The target was a carboxypeptidase regulatory-like domain-containing protein from Planctomycetales. Its site comprised several strands and adjoining loops, and the binder was a helical minibinder of 75 residues.

Target sequence: MIRQIPGRVAMSAIAAFVCAVGFGCKDNGPKNYRVSGTVTYDGKPAKRGFITFEPDFEKGNSGPGGGCEIHDGAYSTPPGKGVVGGAYKVKIVAFDGIATTQSGEDLVDGKPLFPPFHTAIEFPPHDTTSDFDVPLKPR

Starting binder: DRLRAEYEMFVRIARRFLEEVEREGAAPEEALAVAQARRFLEFAEATPPDSPEFNYGVLRFYMDEVLYYFLKRNQ

Folding the sequences together gives this model.
């Protein structure tokens, strides 16, 4: 069962879909490399969350997107969900891991720890470890 | 069913967030969340939940900013 929105819908939200469509066996592109590491904020592990890697098309990276869940401050991309080397945009979202109800909605992963964090990185063409420390931003 | 329940939650959150923004205005840091909530609702209205285009994982990427700022406003 295929997963992506058909066509080439708007680039910002659809870059993940385009990357997913180009993912895997369509071509003999570069190897998909594992990315693993830690995510912290204020020196503390991010208990739950998601990290995503979007290729930076403006810097010539047309590879697939990737990403995975964060558990207890650690992440490791499963096979096929890593990177191909080159420039990437990274988004990190994280939660405190304490299931709760807020504003009439059940938050299974808990409350968000910080605004979605956006950064950029250049990945080498091999498996790598990358640790991210999210700066505190008062709100 | 679990996917449908979560989708319906996101529709409720996006609508409530935009209603608050219309009433109160948006802070500068909310600009992306406002745009993503509008795109999410446009997609939701145009795409039946049973269609092959429906991909909940992608819809969640739209909702990350919206969820954060909605909860922050309603703390």
């Amino acid at each position: 069962m295929i997963r992506q929105i058909p066509g080439r819908v708007a680039m910002s939200a659809i870059a993940a879909f385009v990357c997913a469509v180009g993912f895997g066996c369509k071509d003999n592109g570069p190897k998909n490399y594992r990315v693993s590491g830690t995510v912290t904020y204020d020196g503390k592990p991010a208990k739950r969350g998601f990290i995503t890697f979007e290729p930076d098309f403006e810097k010539g990276n047309s590879g697939p997107g990737g990403g995975c869940e964060i558990h207890d401050g650690a992440y490791s991309t499963p096979p096929g969900k890593g990177v191909v080397g080159g420039a990437y945009k990274v988004k990190i979202v994280a939660f405190d891991g304490i299931a709760t109800t807020q504003s009439g909605e059940d938050l299974v992963d808990g409350k968000p720890l910080f605004p979605p964090f956006h950064t950029a990185i250049e990945f080498p063409p091999h498996d790598t470890t990358s640790d991210f420390d999210v700066p505190l931003k008062p709100r | 069913d679990r996917l449908r329940a979560e989708y319906e939650m996101f529709v409720r959150i996006a609508r409530r967030f935009l209603e608050e923004v219309e009433r109160e205005g948006a802070a500068p840091e909310e600009a992306l969340a406002v745009a993503q909530a509008r795109r999410f609702l446009e997609f939701a209205e145009a795409t039946p939940p049973d269609s092959p285009e429906f991909n909940y994982g992608v819809l969640r990427f739209y909702m990350d900013e919206v969820l954060y700022y909605f909860l922050k406003r309603n703390q």

All structures and binding changes were computed, not measured. Initially, binder helix 1 met target S103 and E105, while helix 3 lay against strand residues including K91, V93 and Q102 and the P112–P116 loop. Each mutant was made from the incumbent, the best design up to that point.

## Mutant 1

E6L+E42R+G57I was predicted to bind better than the starting design and became the incumbent. Replacing glycine in helix 3 with isoleucine added packing against target F50 and K81, and the pose shifted. Binder positions 6 and 42 made no lasting contact, so I57 was a plausible contributor, though never isolated.

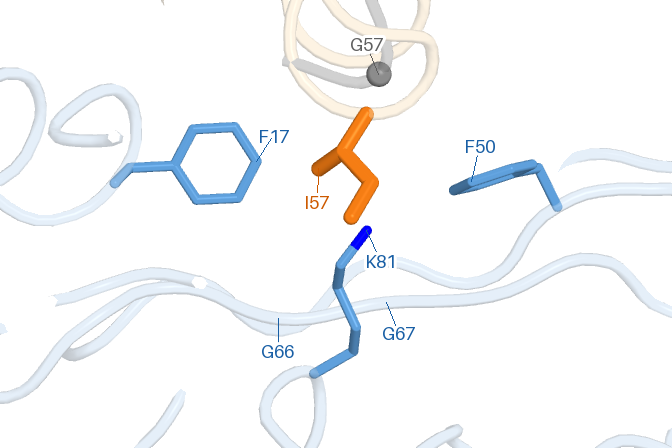
G57I, with the old side chain gray, the new one orange, and target residues including F50 and K81 blue. Here and below, any dashes link polar atoms that lie close in one sampled model; only those that persist from model to model count as bonds in the text.

## Mutant 2

For R16Y+E65Q+L71F, expected binding fell far below the incumbent's. No reliable pose emerged. Binder R16 had paired with target E105, E65 had hydrogen-bonded to H118, and L71 had nestled against Q102, L107 and P112. Lost charges or added bulk could have been responsible.

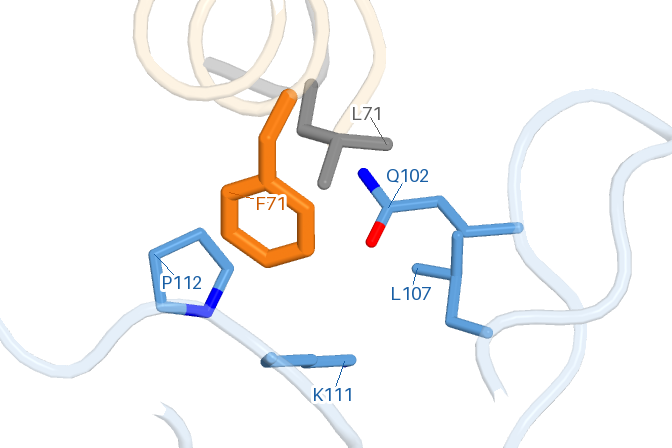
L71F overlaid on the earlier pose, with target Q102, L107 and P112.

## Mutant 3

I57F+L67N+L71A gave a large decrease in predicted binding. The binder could not be placed with confidence. All three mutations replaced aliphatic side chains on helix 3 that had covered target residues including F50, F95 and L107, suggesting disrupted hydrophobic packing.

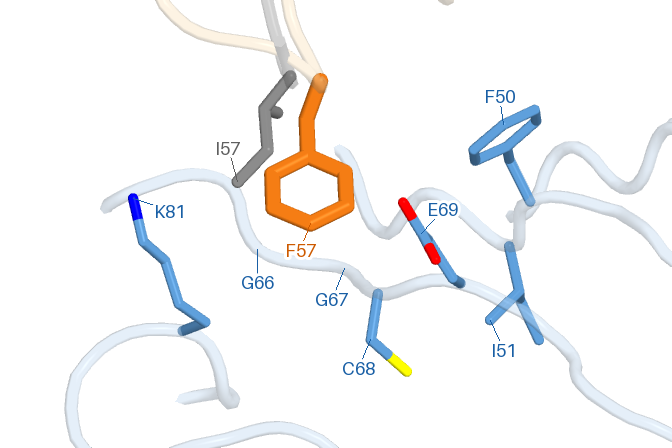
I57F with target F50, G66, G67 and K81.

## Mutant 4

M9N+L32I+E53L appeared about neutral for modelled binding and was not retained. Binder position 9 lost its contact with target E105, while I32 packed against H118 and L53 against V18. The shifted pose added other contacts, so gains and losses may have offset each other.

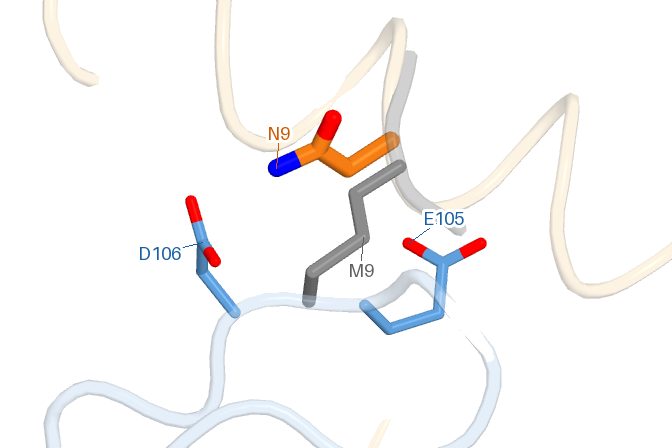
M9N with target E105 and D106.

## Mutant 5

F61Q kept predicted binding roughly steady, leaving the incumbent in place. This helix 3 position lost its packing against target E54 but kept a backbone hydrogen bond to K91, suggesting that the aromatic ring was dispensable in this design.

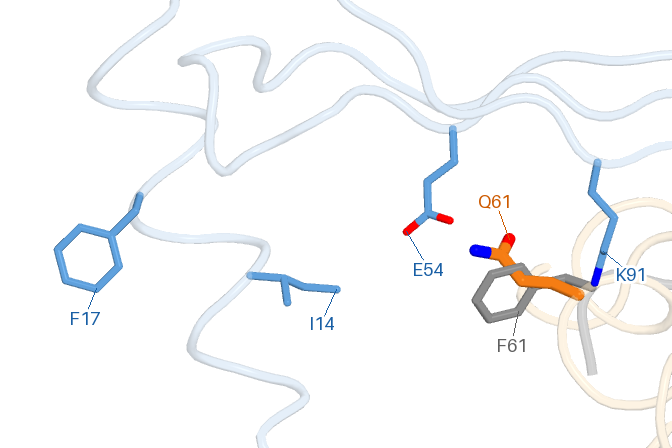
F61Q with target E54 and K91.

## Mutant 6

The binder carrying E53K approximately matched the incumbent in computed binding and was set aside. Although the pose shifted, neither side chain at this loop position engaged the target consistently, which probably explained the tolerance of charge reversal.

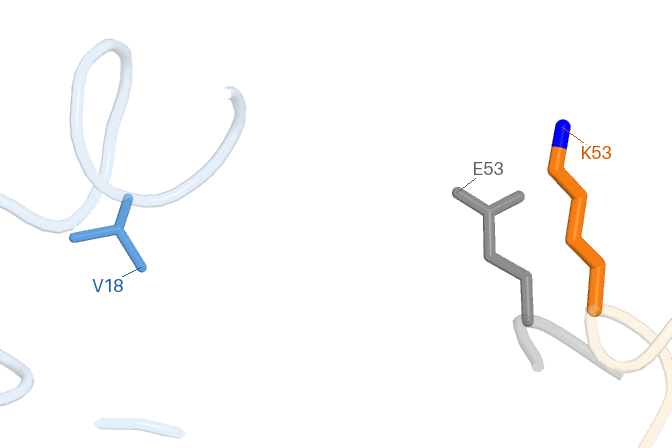
E53K with target V18.

## Mutant 7

M9K+A35E+L59M was predicted to perform better than the incumbent and replaced it. On helix 1, K9 preserved packing against target E105 and added a hydrogen bond to the D106 backbone, a plausible fit for a long, positive side chain beside acidic residues. Binder E35 and M59 made no persistent contacts, but the pose shifted and Y56 gained a hydrogen bond to target E69, among other additions. No mutation could be credited alone.

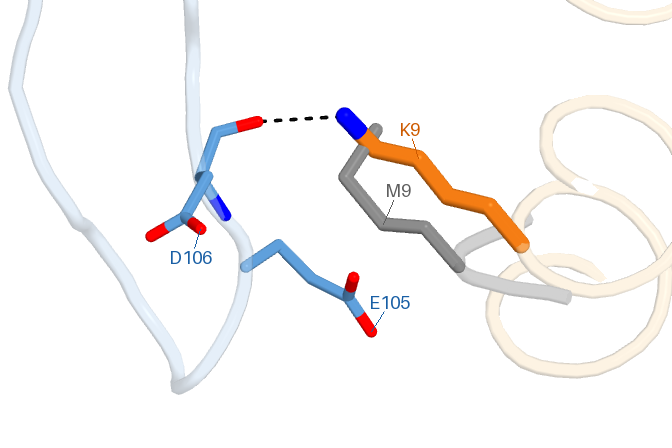
M9K with target E105 and D106.

## Mutant 8

For E53G, expected binding was about equal to that of the incumbent, which stood. The binder loop lost the contact it had acquired with target V18, and further packing against V18 and V21 disappeared as the pose moved. That patch apparently contributed little.

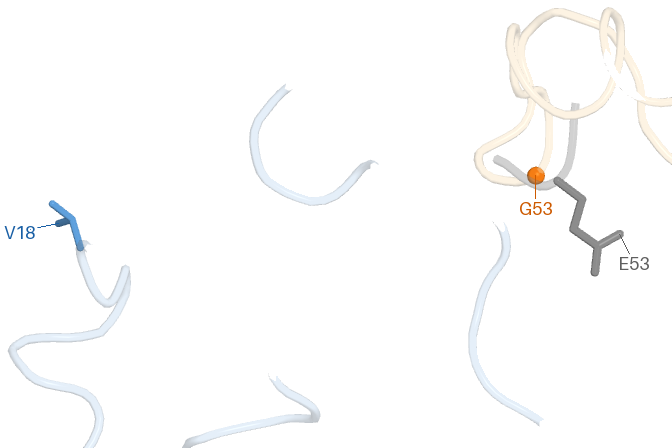
E53G with target V18.

## Mutant 9

Q36D produced a decrease in predicted binding. Glutamine on helix 2 had only grazed target K91, whereas aspartate formed a salt bridge with it. The pose shifted and shed contacts with target V18 and V21, but similar losses had been tolerated in mutant 8, so the contacts did not explain the decline.

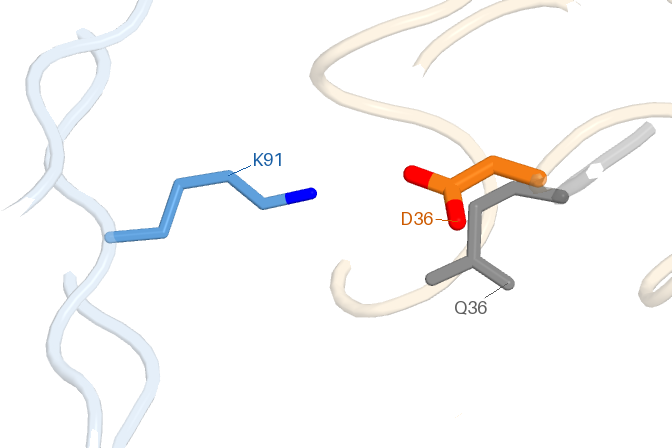
Q36D with target K91.

## Mutant 10

I13F+E45N+E65D amounted to a large loss for modelled binding. The shorter D65 still reached target K91, P116 and H118, F13 still touched E105, and N45 had no regular partner. However, binder K9 lost its hydrogen bond to target D106 and R12 its salt bridge to E105, although K9 gained one there. The bulkier F13 or shorter D65 may have unsettled helix 1 at the interface.

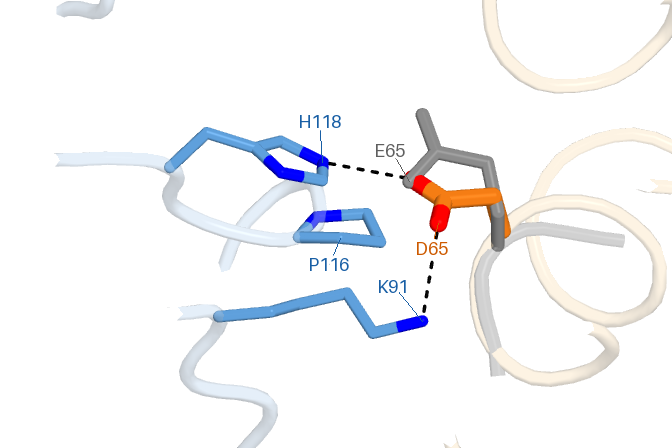
E65D with target K91, P116 and H118.

## Mutant 11

R60G lowered predicted binding. Packing against target F50 vanished, and the binder adopted a different pose. Arginine's long side chain can cover an aromatic ring, whereas glycine offers no such surface and may also have loosened helix 3.

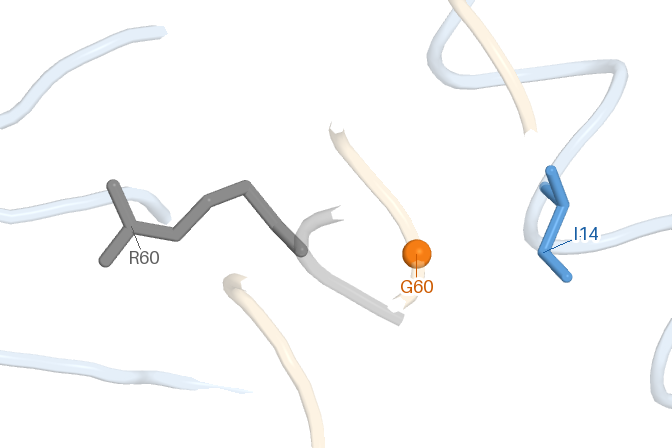
R60G with target I14, the old binder overlaid on the new pose.

## Mutant 12

The binder carrying E8F+R60N+E65K was predicted to underperform the incumbent by a wide margin. Its placement was uncertain. Binder E8 had lacked a stable contact, but R60 had rested on target F50 and E65 had paired with K91. Lysine at position 65 could have turned that attraction into repulsion.

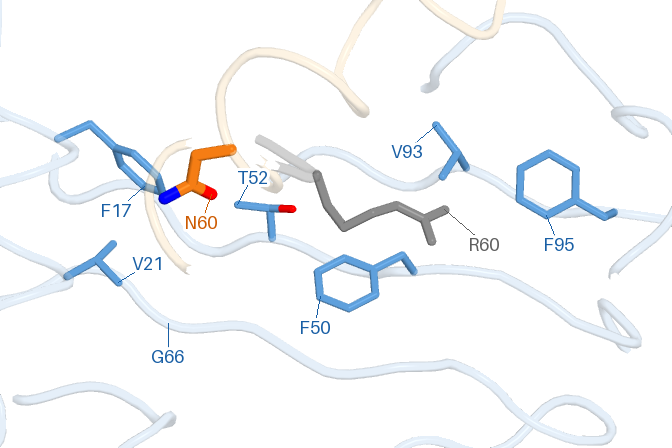
R60N overlaid on the earlier pose, with target F50, T52 and F95.

## Mutant 13

A46R+F61L+Q75P fared worse than the incumbent in computed binding. Binder L61 kept contacts with target T52 and K91 but lost F17 and E54, while positions 46 and 75 made little or no contact. The shifted pose broke the bond from binder Y56 to target E69 but added a salt bridge from D64 to K91. Because F61Q had been tolerated earlier, ring loss alone was an unconvincing explanation.

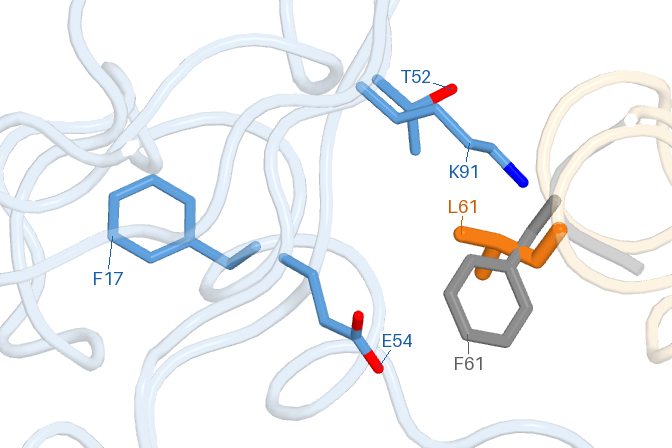
F61L with target F17, T52, E54 and K91.

## Mutant 14

For F43W, expected binding exceeded the incumbent's, and the mutation was carried forward. Phenylalanine on helix 2 had packed against target V18, whereas tryptophan made no sustained target contact, and some packing elsewhere was lost. The contacts did not explain the gain, though the larger ring might have improved packing within the binder.

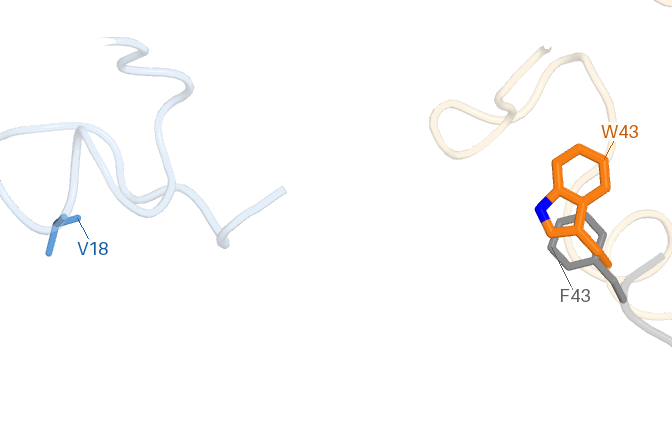
F43W with target V18.

## Mutant 15

R60L+Y68V+Q75H caused a steep decrease in predicted binding. No dependable pose was obtained. Binder Y68 had spanned target P112, F114, P115 and P116, a surface that valine was probably too small to cover. Replacing R60, which had lain against target F50, could also have contributed; Q75 had only brushed Q102.

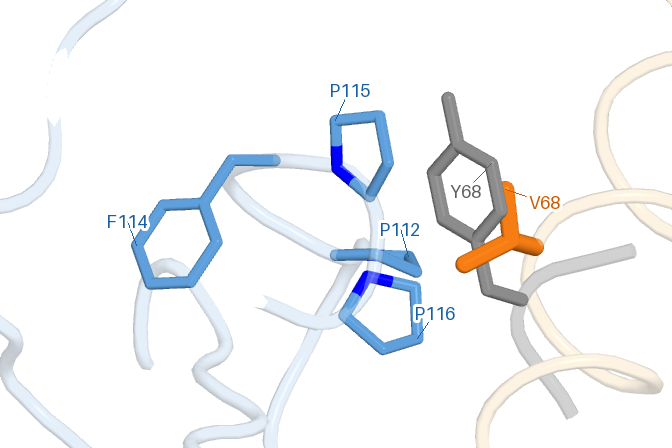
Y68V with target P112, F114, P115 and P116.

## Mutant 16

Y68T+F70V+L71E represented a major loss for modelled binding. The pose was unresolved. The mutations removed rings facing the target's proline-rich loop and S103, and put a charge where leucine had met L107 and P112, probably a poor match for those nonpolar residues.

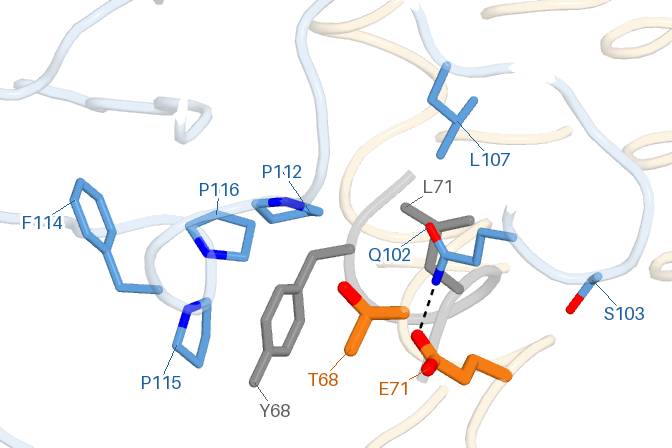
Y68T+L71E with target Q102, L107, P112, F114 and P116.

## Mutant 17

I57Q+Y68A+L71Y sharply lowered predicted binding. Binder Q57 only skimmed target F50 and K81, and A68 no longer reached F114 or P115. Binder Y71 extended to target T100 and K111, and R60 gained salt bridges, but L67, F70 and N74 lost contacts as the pose shifted. The new interactions apparently could not replace the original packing.

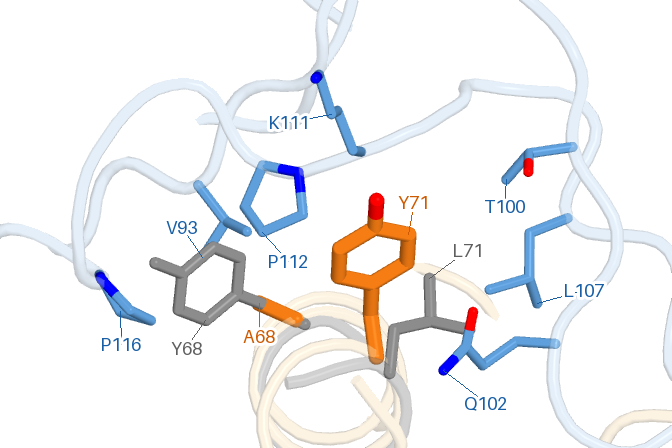
Y68A+L71Y with target Q102, L107, P112 and P116, the old binder overlaid on the new pose.

## Final design

Mutant 14 was best overall, with predicted binding far better than that of the starting design. It carried E6L+M9K+A35E+E42R+F43W+G57I+L59M, and its interface was modelled with confidence.

Final binder: DRLRALYEKFVRIARRFLEEVEREGAAPEEALAVEQARRFLRWAEATPPDSPEFNYIVMRFYMDEVLYYFLKRNQ

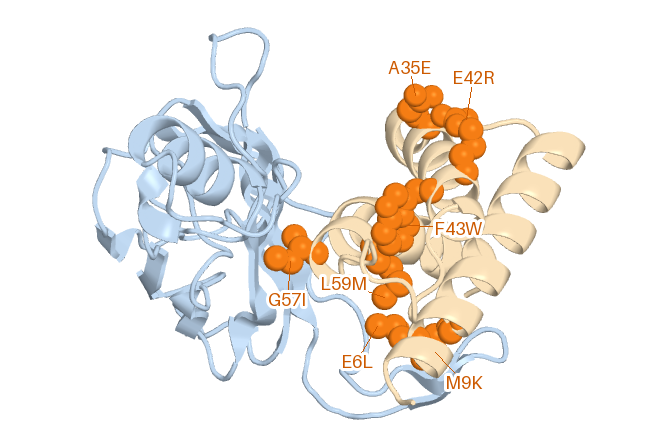
The final complex, with the target pale blue, the binder pale orange and side chains differing from the start as orange spheres.

## What the predictions favored

Helix 3 carried most of the interface. The predictions favored a branched hydrophobic residue at binder position 57 and a long side chain at 60 against target F50, leucine at 67 against F95, an aromatic ring at 68 against the proline-rich loop, and leucine at 71 against Q102, L107 and P112. They also favored glutamate at binder position 65 beside target K91 and H118, and positive residues at 9, 12 and 16 on helix 1 facing target S103–D106. Most of these preferences were inferred from combined mutations, although tryptophan at binder position 43 helped on its own.

Binder position 53 tolerated varied side chains, and extra contacts did not reliably improve predicted binding. The predictions argued against glycine at binder position 60, aspartate at 36 and, above all, combinations that replaced E65, Y68 or L71, every one of which fared far worse.